Engineer: The target is an EthD domain-containing protein from bacteria: MHIAILVRRLREGMGYEDFVKAWYPDKGFGFASGRGPIVATSVADPREIVTVALFELKPGEEMDAAMERIAEQEAVRHDRIEQVIESTSLRGLYEANEEFDFASDESVAAGRPDYVERS

The starting antibody Fv, with its heavy chain (HC) and light chain (LC) each numbered sequentially, is: VH: QVQLQQSGAELAKPGASVNLSCKASGYTVTNYIMHWVKQRPGQGLEWIGYINMDSGITSYNQQFKDKATLTADKSSSTAYMQLSRLTYEDSSVYYCARKAIGSPGVLHVIDVWGTGTTVTVSS VL: DVLMTQIPLSLPVSLGDQASISCRSSQNLLAEFSPSYLEWYLQKPGQSPKLLIYKASNRFSGVPDRFSGSGSGTDFTLKISRVEAEDLGVYYCFQDLDRPYTFGSGTKLEIK

Structure prediction before any mutation:
């Protein structure tokens, strides 16, 4: 599971809808699975947009090969995005290690991981 | 044949302004941006900014924001750059260069450069 | 701003030599789900720059296969397997991911 995160600042006078119109891909990325992308506006700054996507590559596909496969469509999308943004302050690709769920108000202390006791 | 024909050499005095043009031919400019690039004699390349030939949206390198003004006339397929308050440091060759945007199936990089316009600032 | 550091600044060669030019960016040039936004240009004396390599490793149409680009993220290399006289000039790397877009300082490929 991988996570892609980008934080961008919109050009003055641009809003969420302008961003999504530019950012929306012409076709999907052909990943095995995914969640999102989630597109969010900063609570503190209406010109700051974050996008977060979780995805898995197809079995046997390496990241470099996946990126090359989609490179042309991503170049088109990047150029559209450039017309509505002022800057990008974070661009990251991460390997997801674990996902936790603390949404309830119940105690979760009994589920605390113990990474040292295995083998 | 795709061409970017730039206007002729300019000789100007310090404090003056000059207007440079870049006329595109052999393609439709509405899916392109036009970059402008500076090259001082015997030195490297500096990105000045770009203009979207359809929308007129501009972006500038901060170093050139108070120096260069980019405009476009899509009906004549011509991009313009005005350089203002000229100093000796503005003496350079100035290039226009195109980049496709928006359309799948075309290469989205700077692929064609103009012929260059030499600007000489001297008293 | 993304600083592009290019090494060497001058590369004297004999015809038929291999040549290698390095470009390092101060920031990662990978976009969302895409290869690095790094191009290589050749400028011959008295001419406009011409595209050689795009997106780090792809040869532009008509570019001889003795030219190859490699690298990802921050470290990039242009190689010429056998230098010919027509290859002489100044080579620039260029990033067009983050504005202001920036060129490397140039590498002059010249005869010893």
């Amino acid at each position: 599971m991988h996570i892609a995160i980008l934080v961008r600042r919109l050009r003055e006078g641009m809003g969420y809808e302008d961003f999504v119109k530019a950012w929306y891909p012409d076709k999907g990325f052909g990943f095995a699975s995914g969640r999102g992308p989630i597109v969010a506006t900063s609570v503190a700054d209406p010109r700051e947009i974050v996008t977060v996507a979780l995805f898995e590559l197809k079995p046997g596909e390496e990241m470099d090969a996946a990126m090359e496969r989609i490179a042309e469509q991503e170049a088109v999308r990047h150029d559209r995005i450039e017309q509505v943004i002022e800057s990008t302050s974070l661009r990251g690709l991460y390997e997801a290690n674990e996902e936790f769920d603390f949404a309830s108000d119940e105690s979760v202390a009994a589920g605390r991981p113990d990474y040292v006791e295995r083998s | 044949q795709v061409q970017l024909q730039q206007s002729g050499a300019e000789l100007a005095k310090p404090g003056a302004s000059v207007n440079l043009s870049c006329k595109a031919s052999g393609y439709t400019v509405t899916n392109y941006i036009m970059h402008w690039v500076k090259q001082r004699p015997g030195q490297g390349l500096e990105w000045i900014g770009y203009i979207n030939m359809d929308s007129g949206i501009t972006s500038y390198n901060q170093q050139f924001k108070d120096k260069a003004t980019l405009t476009a006339d899509k009906s004549s397929s011509t991009a313009y750059m005005q350089l203002s308050r000229l100093t000796y440091e503005d003496s350079s060759v100035y290039y226009c260069a195109r980049k496709a945007i928006g359309s799948p199936g075309v290469l989205h990089v700077i692929d064609v450069w103009g012929t260059g316009t030499t600007v000489t600032v001297s008293s | 701003d993304v600083l592009m550091t290019q090494i060497p600044l001058s590369l004297p060669v004999s015809l038929g030599d291999q040549a290698s030019i390095s470009c390092r960016s101060s920031q990662n040039l990978l976009a969302e789900f895409s290869p690095s936004y790094l191009e290589w240009y050749l400028q011959k004396p008295g001419q406009s720059p011409k595209l050689l390599i795009y997106k780090a490793s792809n040869r532009f149409s008509g570019v001889p296969d003795r030219f190859s680009g490699s690298g990802s993220g921050t470290d990039f290399t242009l190689k010429i397997s056998r230098v010919e006289a027509e290859d002489l000039g100044v080579y620039y790397c260029f990033q067009d991911l983050d504005r202001p877009y920036t060129f490397g300082s140039g590498t002059k490929l010249e005869i010893k």

Analyst: All structures and binding effects here are computed, not measured.

Engineer: Does LC L30S/Y37R weaken or strengthen binding?

Analyst: It is predicted to strengthen it, and becomes the running best. In CDR-L1, R37 gives up tyrosine's hydrogen bond to the target's E74 backbone, stays against H78 and forms a salt bridge with D79. S30, like the leucine, only grazes target R91. Either mutation could be responsible.

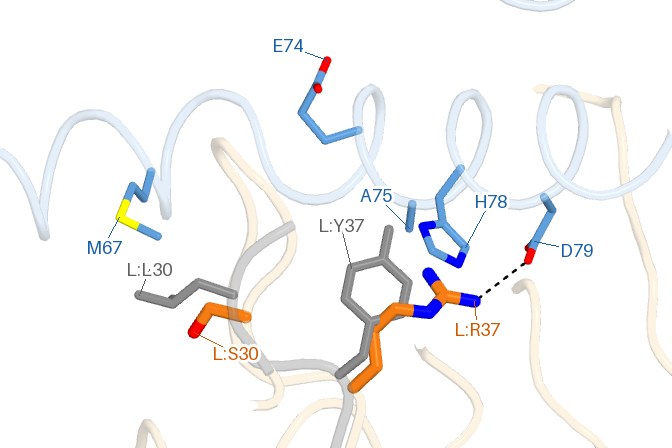
LC Y37R and L30S near target E74, H78 and D79, with old side chains gray, new ones orange and target residues blue. These views use one predicted model apiece and draw its polar contacts as dashes; a bond that most other predictions lack is treated as absent in the text.

Engineer: Is HC N52S/G105N affinity-enhancing, affinity-reducing or neutral?

Analyst: Affinity-reducing, by prediction. N52 in CDR-H2 hydrogen-bonds to target Q83, which the shorter serine hardly reaches. Position 105 in CDR-H3 has no stable contact either way, so the lost bond is the visible suspect.

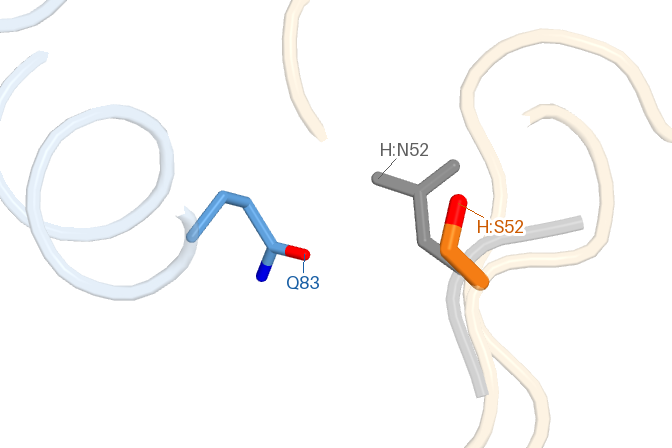
HC N52S beside target Q83.

Engineer: Good or bad for binding: LC F33V/D96R?

Analyst: Bad, in the model. F33 in CDR-L1 rests against the target's hydrophobic A4, F55 and I70, whereas valine meets only M67. R96 in CDR-L3 gains a salt bridge with target D79, but that apparently cannot make up for the missing ring.

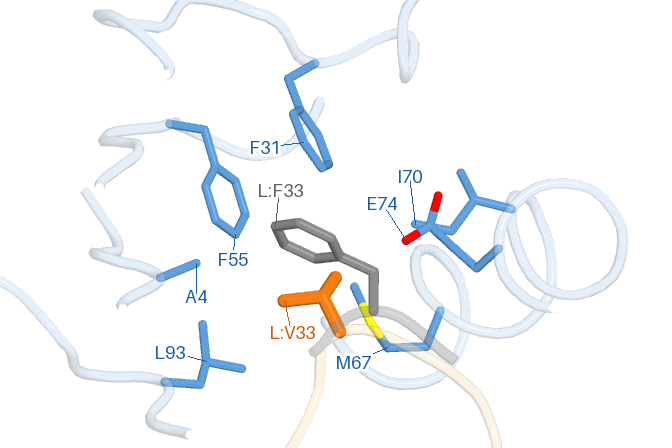
LC F33V among target A4, F55, M67 and I70.

Engineer: Does HC V106L with LC A31G/P35L give the target a stronger partner than the running best?

Analyst: Yes, a stronger predicted partner, so all three stay. L35 lies against target A71 as proline did, G31 just brushes R91, and HC 106 makes no lasting contact. The contacts don't explain the gain, though glycine and the loss of proline may let CDR-L1 settle differently.

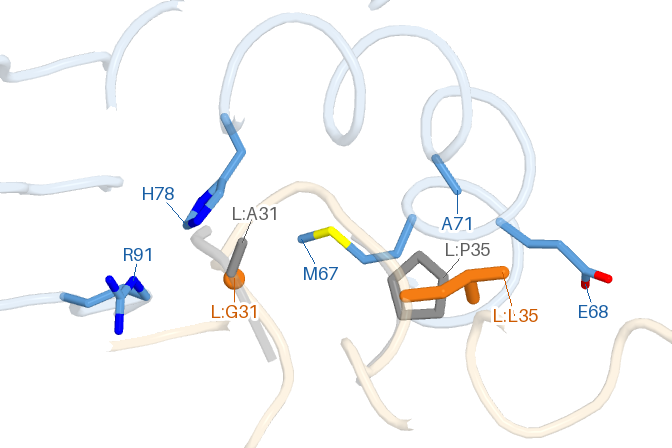
LC P35L and A31G near target A71, H78 and R91.

Engineer: Does LC R37Y help or hurt?

Analyst: It is predicted to help, and is kept. Tyrosine gives up the salt bridge to target D79, stays against H78 and hydrogen-bonds to E74. The HC G102 backbone also gains a bond to target R80. This isolated reversal suggests that a ring suits the spot better than a charge, and that S30 may have driven the first round's gain.

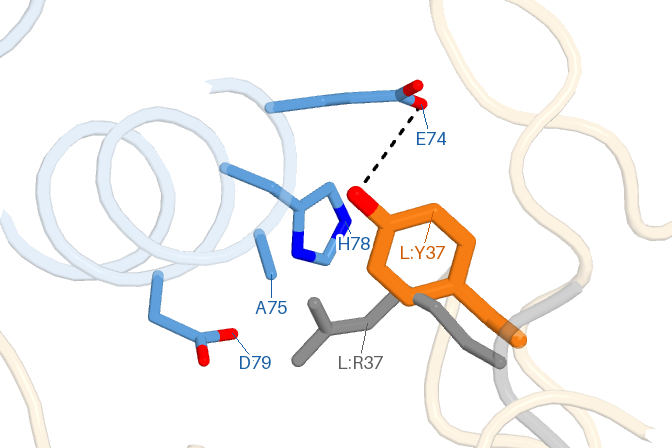
LC R37Y beside target E74, H78 and D79.

Engineer: Statement: HC S103G with LC S34R would impair recognition of the target. True?

Analyst: True, as modelled. Serine 34 hardly engages the target, while arginine reaches M63, M67 and L93 and pairs with D64. However, the bonds from LC Y37 to E74 and HC G102 to R80 disappear, and CDR-H3 position 103 loses its faint contacts. The new reach may come at the expense of the existing fit.

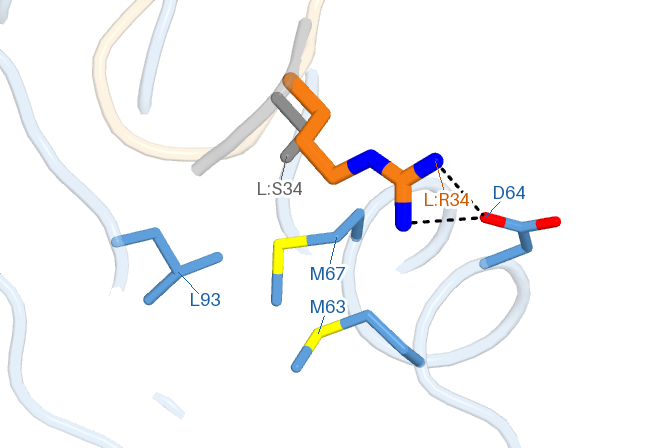
LC S34R among target M63, D64, M67 and L93.

Engineer: Does LC F33S/S34K weaken or strengthen binding?

Analyst: It weakens predicted binding sharply. F33 now contacts target F29, F31, F55, M67 and I70, and serine keeps only M67 of that hydrophobic group. K34 forms a salt bridge with target D64, but an emptied pocket probably costs more.

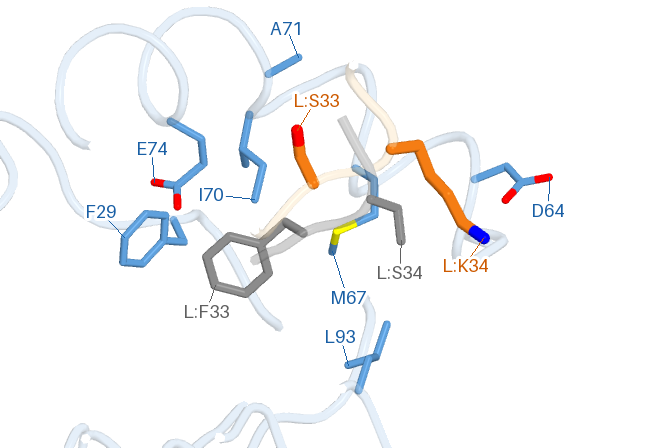
LC F33S and S34K near target F29, D64, M67 and I70.

Engineer: How would you classify HC Y50D/I57S?

Analyst: Strongly affinity-reducing, by prediction. In CDR-H2, Y50 hydrogen-bonds to target R11, Q83 and the E82 backbone, and I57 leans on R11. The variant has no reliable pose, so its contacts are unknown. Shrinking both side chains plausibly removes their support for this patch.

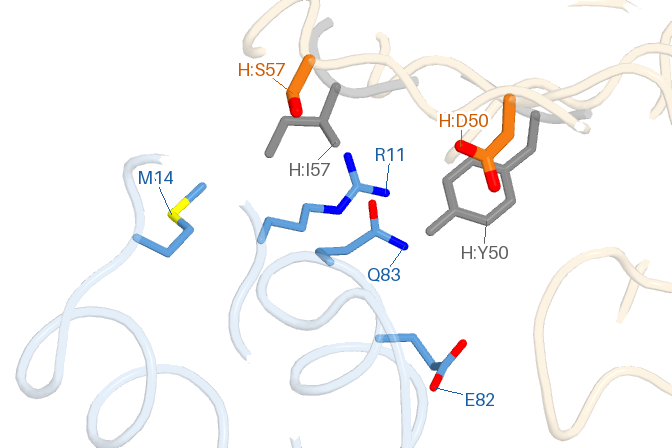
HC Y50D and I57S with target R11, E82 and Q83.

Engineer: Good or bad for binding: LC G31R?

Analyst: Very bad, in the model. Glycine barely meets the target, while arginine presses against its R91. LC E32 and F33 both lose backbone hydrogen bonds to target E74. A bulky positive residue beside another arginine probably displaces the loop.

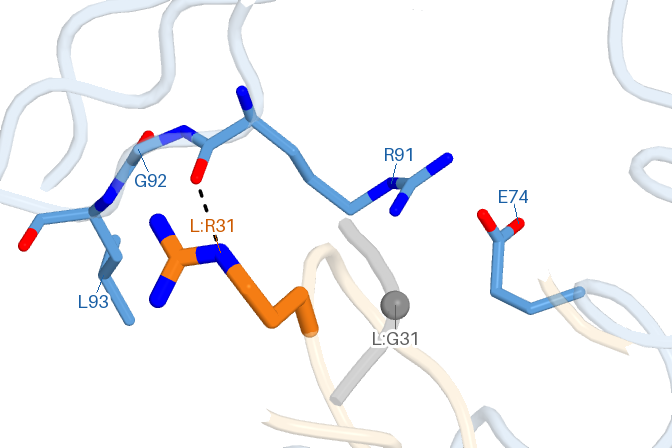
LC G31R near target E74, R91 and L93.

Engineer: Would LC S34V/R99M make a stronger partner than the running best?

Analyst: No, a much weaker one is predicted. R99 in CDR-L3 forms a salt bridge with target E82 and hydrogen-bonds to the backbone of E82, I85 and E86. Methionine merely rests on E82. V34 adds packing against target M67, but the lost polar network is the likelier cause.

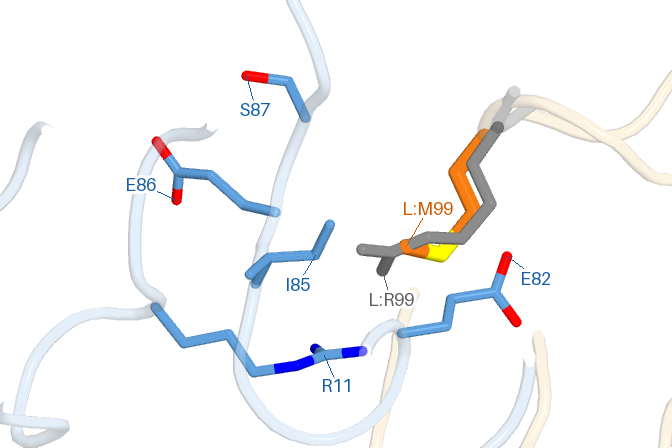
LC R99M beside target E82, I85 and E86.

Engineer: Does HC V109G with LC Y37F help or hurt?

Analyst: It is expected to help, and becomes the running best. F37 loses the hydrogen bond to target E74 but lies along E74, A75 and H78 on the helix. HC 109 has no stable contact before or after, yet its CDR-H3 neighbours gain some: I101 with target R80, G102 with D79, and L107 with E72. The hydroxyl seems dispensable, though the credit can't be divided.

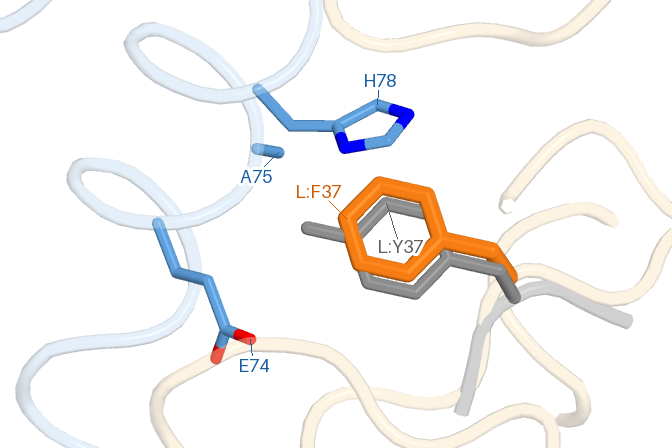
LC Y37F against target E74, A75 and H78.

Engineer: Statement: HC P104R with LC F33V would impair recognition. True?

Analyst: True, and the predicted loss is large. V33 keeps target M67 and I70 but loses F29, F55 and the backbone bond to E74. R104, like proline, only skims the target, while nearby HC I101 and G102 let go of R80. Both may contribute, and the result fits the earlier losses with a small residue at LC 33.

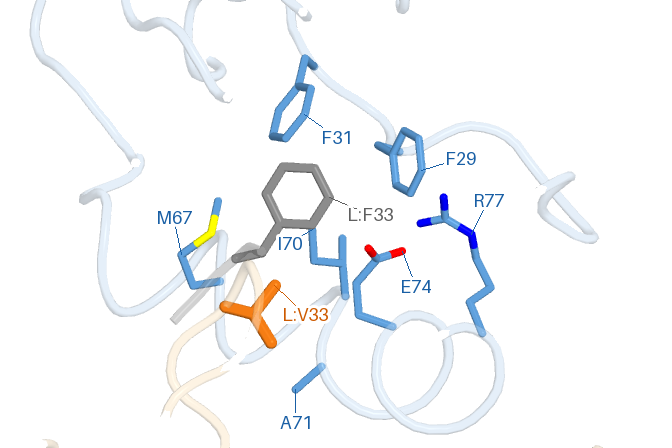
LC F33V among target F29, M67, I70 and E74.

Engineer: Does HC Y50F with LC F33Y weaken or strengthen binding?

Analyst: Neither; predicted binding is about steady, and the running best stands. Y33 keeps phenylalanine's contacts and adds target A4. F50 loses the hydrogen bonds to target R11 and E82, while HC S59 picks up one to R11. Both ring swaps may be tolerated, or their effects may cancel.

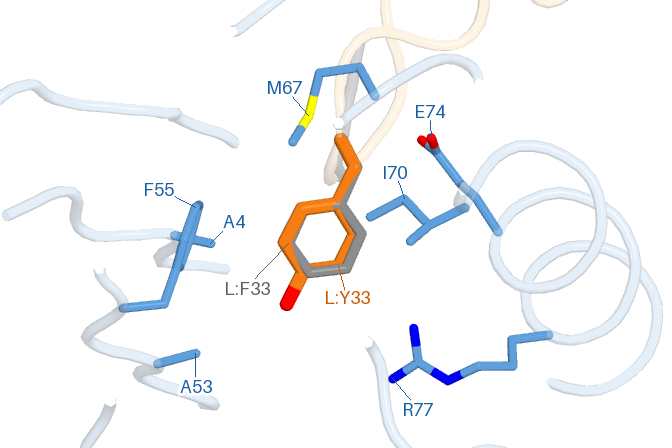
LC F33Y among target A4, F55, M67 and I70.

Engineer: Classify LC E32D/R99S.

Analyst: Strongly affinity-reducing, as computed. E32 packs against target L6, pairs with R77 and bonds through its backbone to E74. The shorter aspartate pairs with R8 instead and sits near the like-charged E74. S99 loses arginine's hold on target E82, I85 and E86. Two polar anchors change together, so neither takes the blame alone.

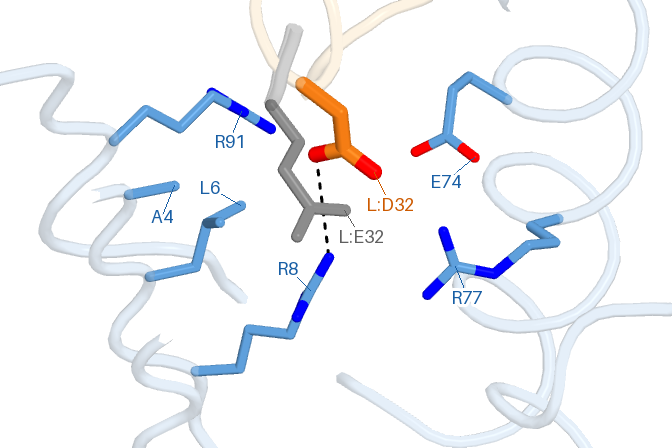
LC E32D near target L6, R8, E74 and R77.

Engineer: Good or bad for binding: HC S59G with LC L35F?

Analyst: Very bad, by prediction. L35 fits against target A71, E74 and A75, with a backbone bond to E74. Phenylalanine contacts E68 instead, perhaps being too large for that spot on the helix. G59 in CDR-H2 loses only a light touch on target R11.

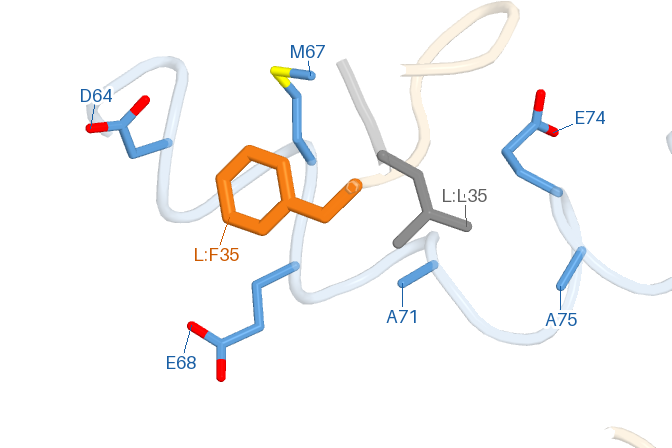
LC L35F near target E68, A71, E74 and A75.

Engineer: Does LC S30L/L35N give the target a stronger partner?

Analyst: No, a weaker one in the model. N35 adds hydrogen bonds to target E74 and the A71 backbone but loses A75. Position 30 only grazes target R91 either way. Burying a polar amide may cost more than its bonds return, or restoring L30 may undo an earlier gain.

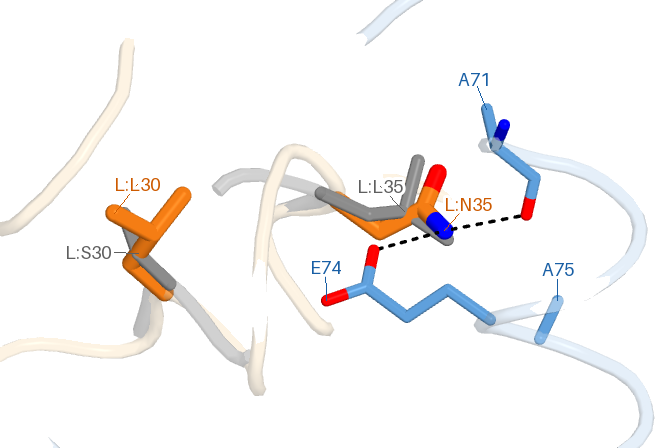
LC L35N and S30L, with target A71, E74 and A75.

Engineer: Does HC L107G with LC E32R/F37W help or hurt?

Analyst: It is predicted to hurt badly. G107 loses leucine's packing on target E72, A75 and V76. R32 still meets L6, but the charge reversal removes the salt bridge to R77. W37 hydrogen-bonds to H78 while leaving E74 and A75. Any of these could contribute.

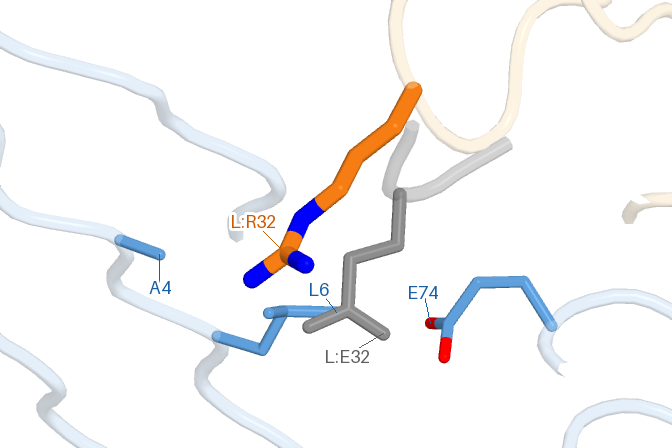
LC E32R near target A4, L6 and E74, with the old binder laid onto the new pose.

Engineer: Which design is best overall?

Analyst: The one from round eleven, with far better predicted binding than the start and a confidently modelled interface. It carries HC V106L/V109G and LC L30S/A31G/P35L/Y37F: VH: QVQLQQSGAELAKPGASVNLSCKASGYTVTNYIMHWVKQRPGQGLEWIGYINMDSGITSYNQQFKDKATLTADKSSSTAYMQLSRLTYEDSSVYYCARKAIGSPGLLHGIDVWGTGTTVTVSS VL: DVLMTQIPLSLPVSLGDQASISCRSSQNLSGEFSLSFLEWYLQKPGQSPKLLIYKASNRFSGVPDRFSGSGSGTDFTLKISRVEAEDLGVYYCFQDLDRPYTFGSGTKLEIK

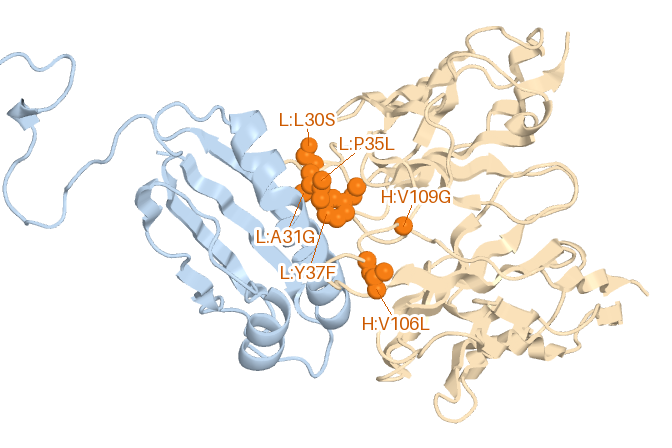
The final complex, with the target pale blue, the binder pale orange and side chains that differ from the start as orange spheres.

Engineer: What does this target want from a binder?

Analyst: The predictions favor an aromatic ring at LC 33 for the hydrophobic pocket around target F29, F55, M67 and I70. Along the target helix they favor leucine at LC 35, phenylalanine at LC 37, and CDR-H3 packing through I101 and L107, with the G102 backbone bonded to D79 and R80. LC 31 does best small, as glycine.

The polar anchors to keep are LC E32 for target R77 and LC R99 for E82 and the nearby backbone, plus HC N52 and a ring at HC 50 for the R11 and Q83 patch. Salt bridges from HC K99 to D79 and LC D98 to R91 are also in the final model, though never varied.

The predictions argue against small residues at LC 33, arginine at LC 31, and long positive side chains at LC 34, although only the arginine at 31 appears alone. Above all, they discourage trading a well-fitted ring or an established polar network for a new salt bridge.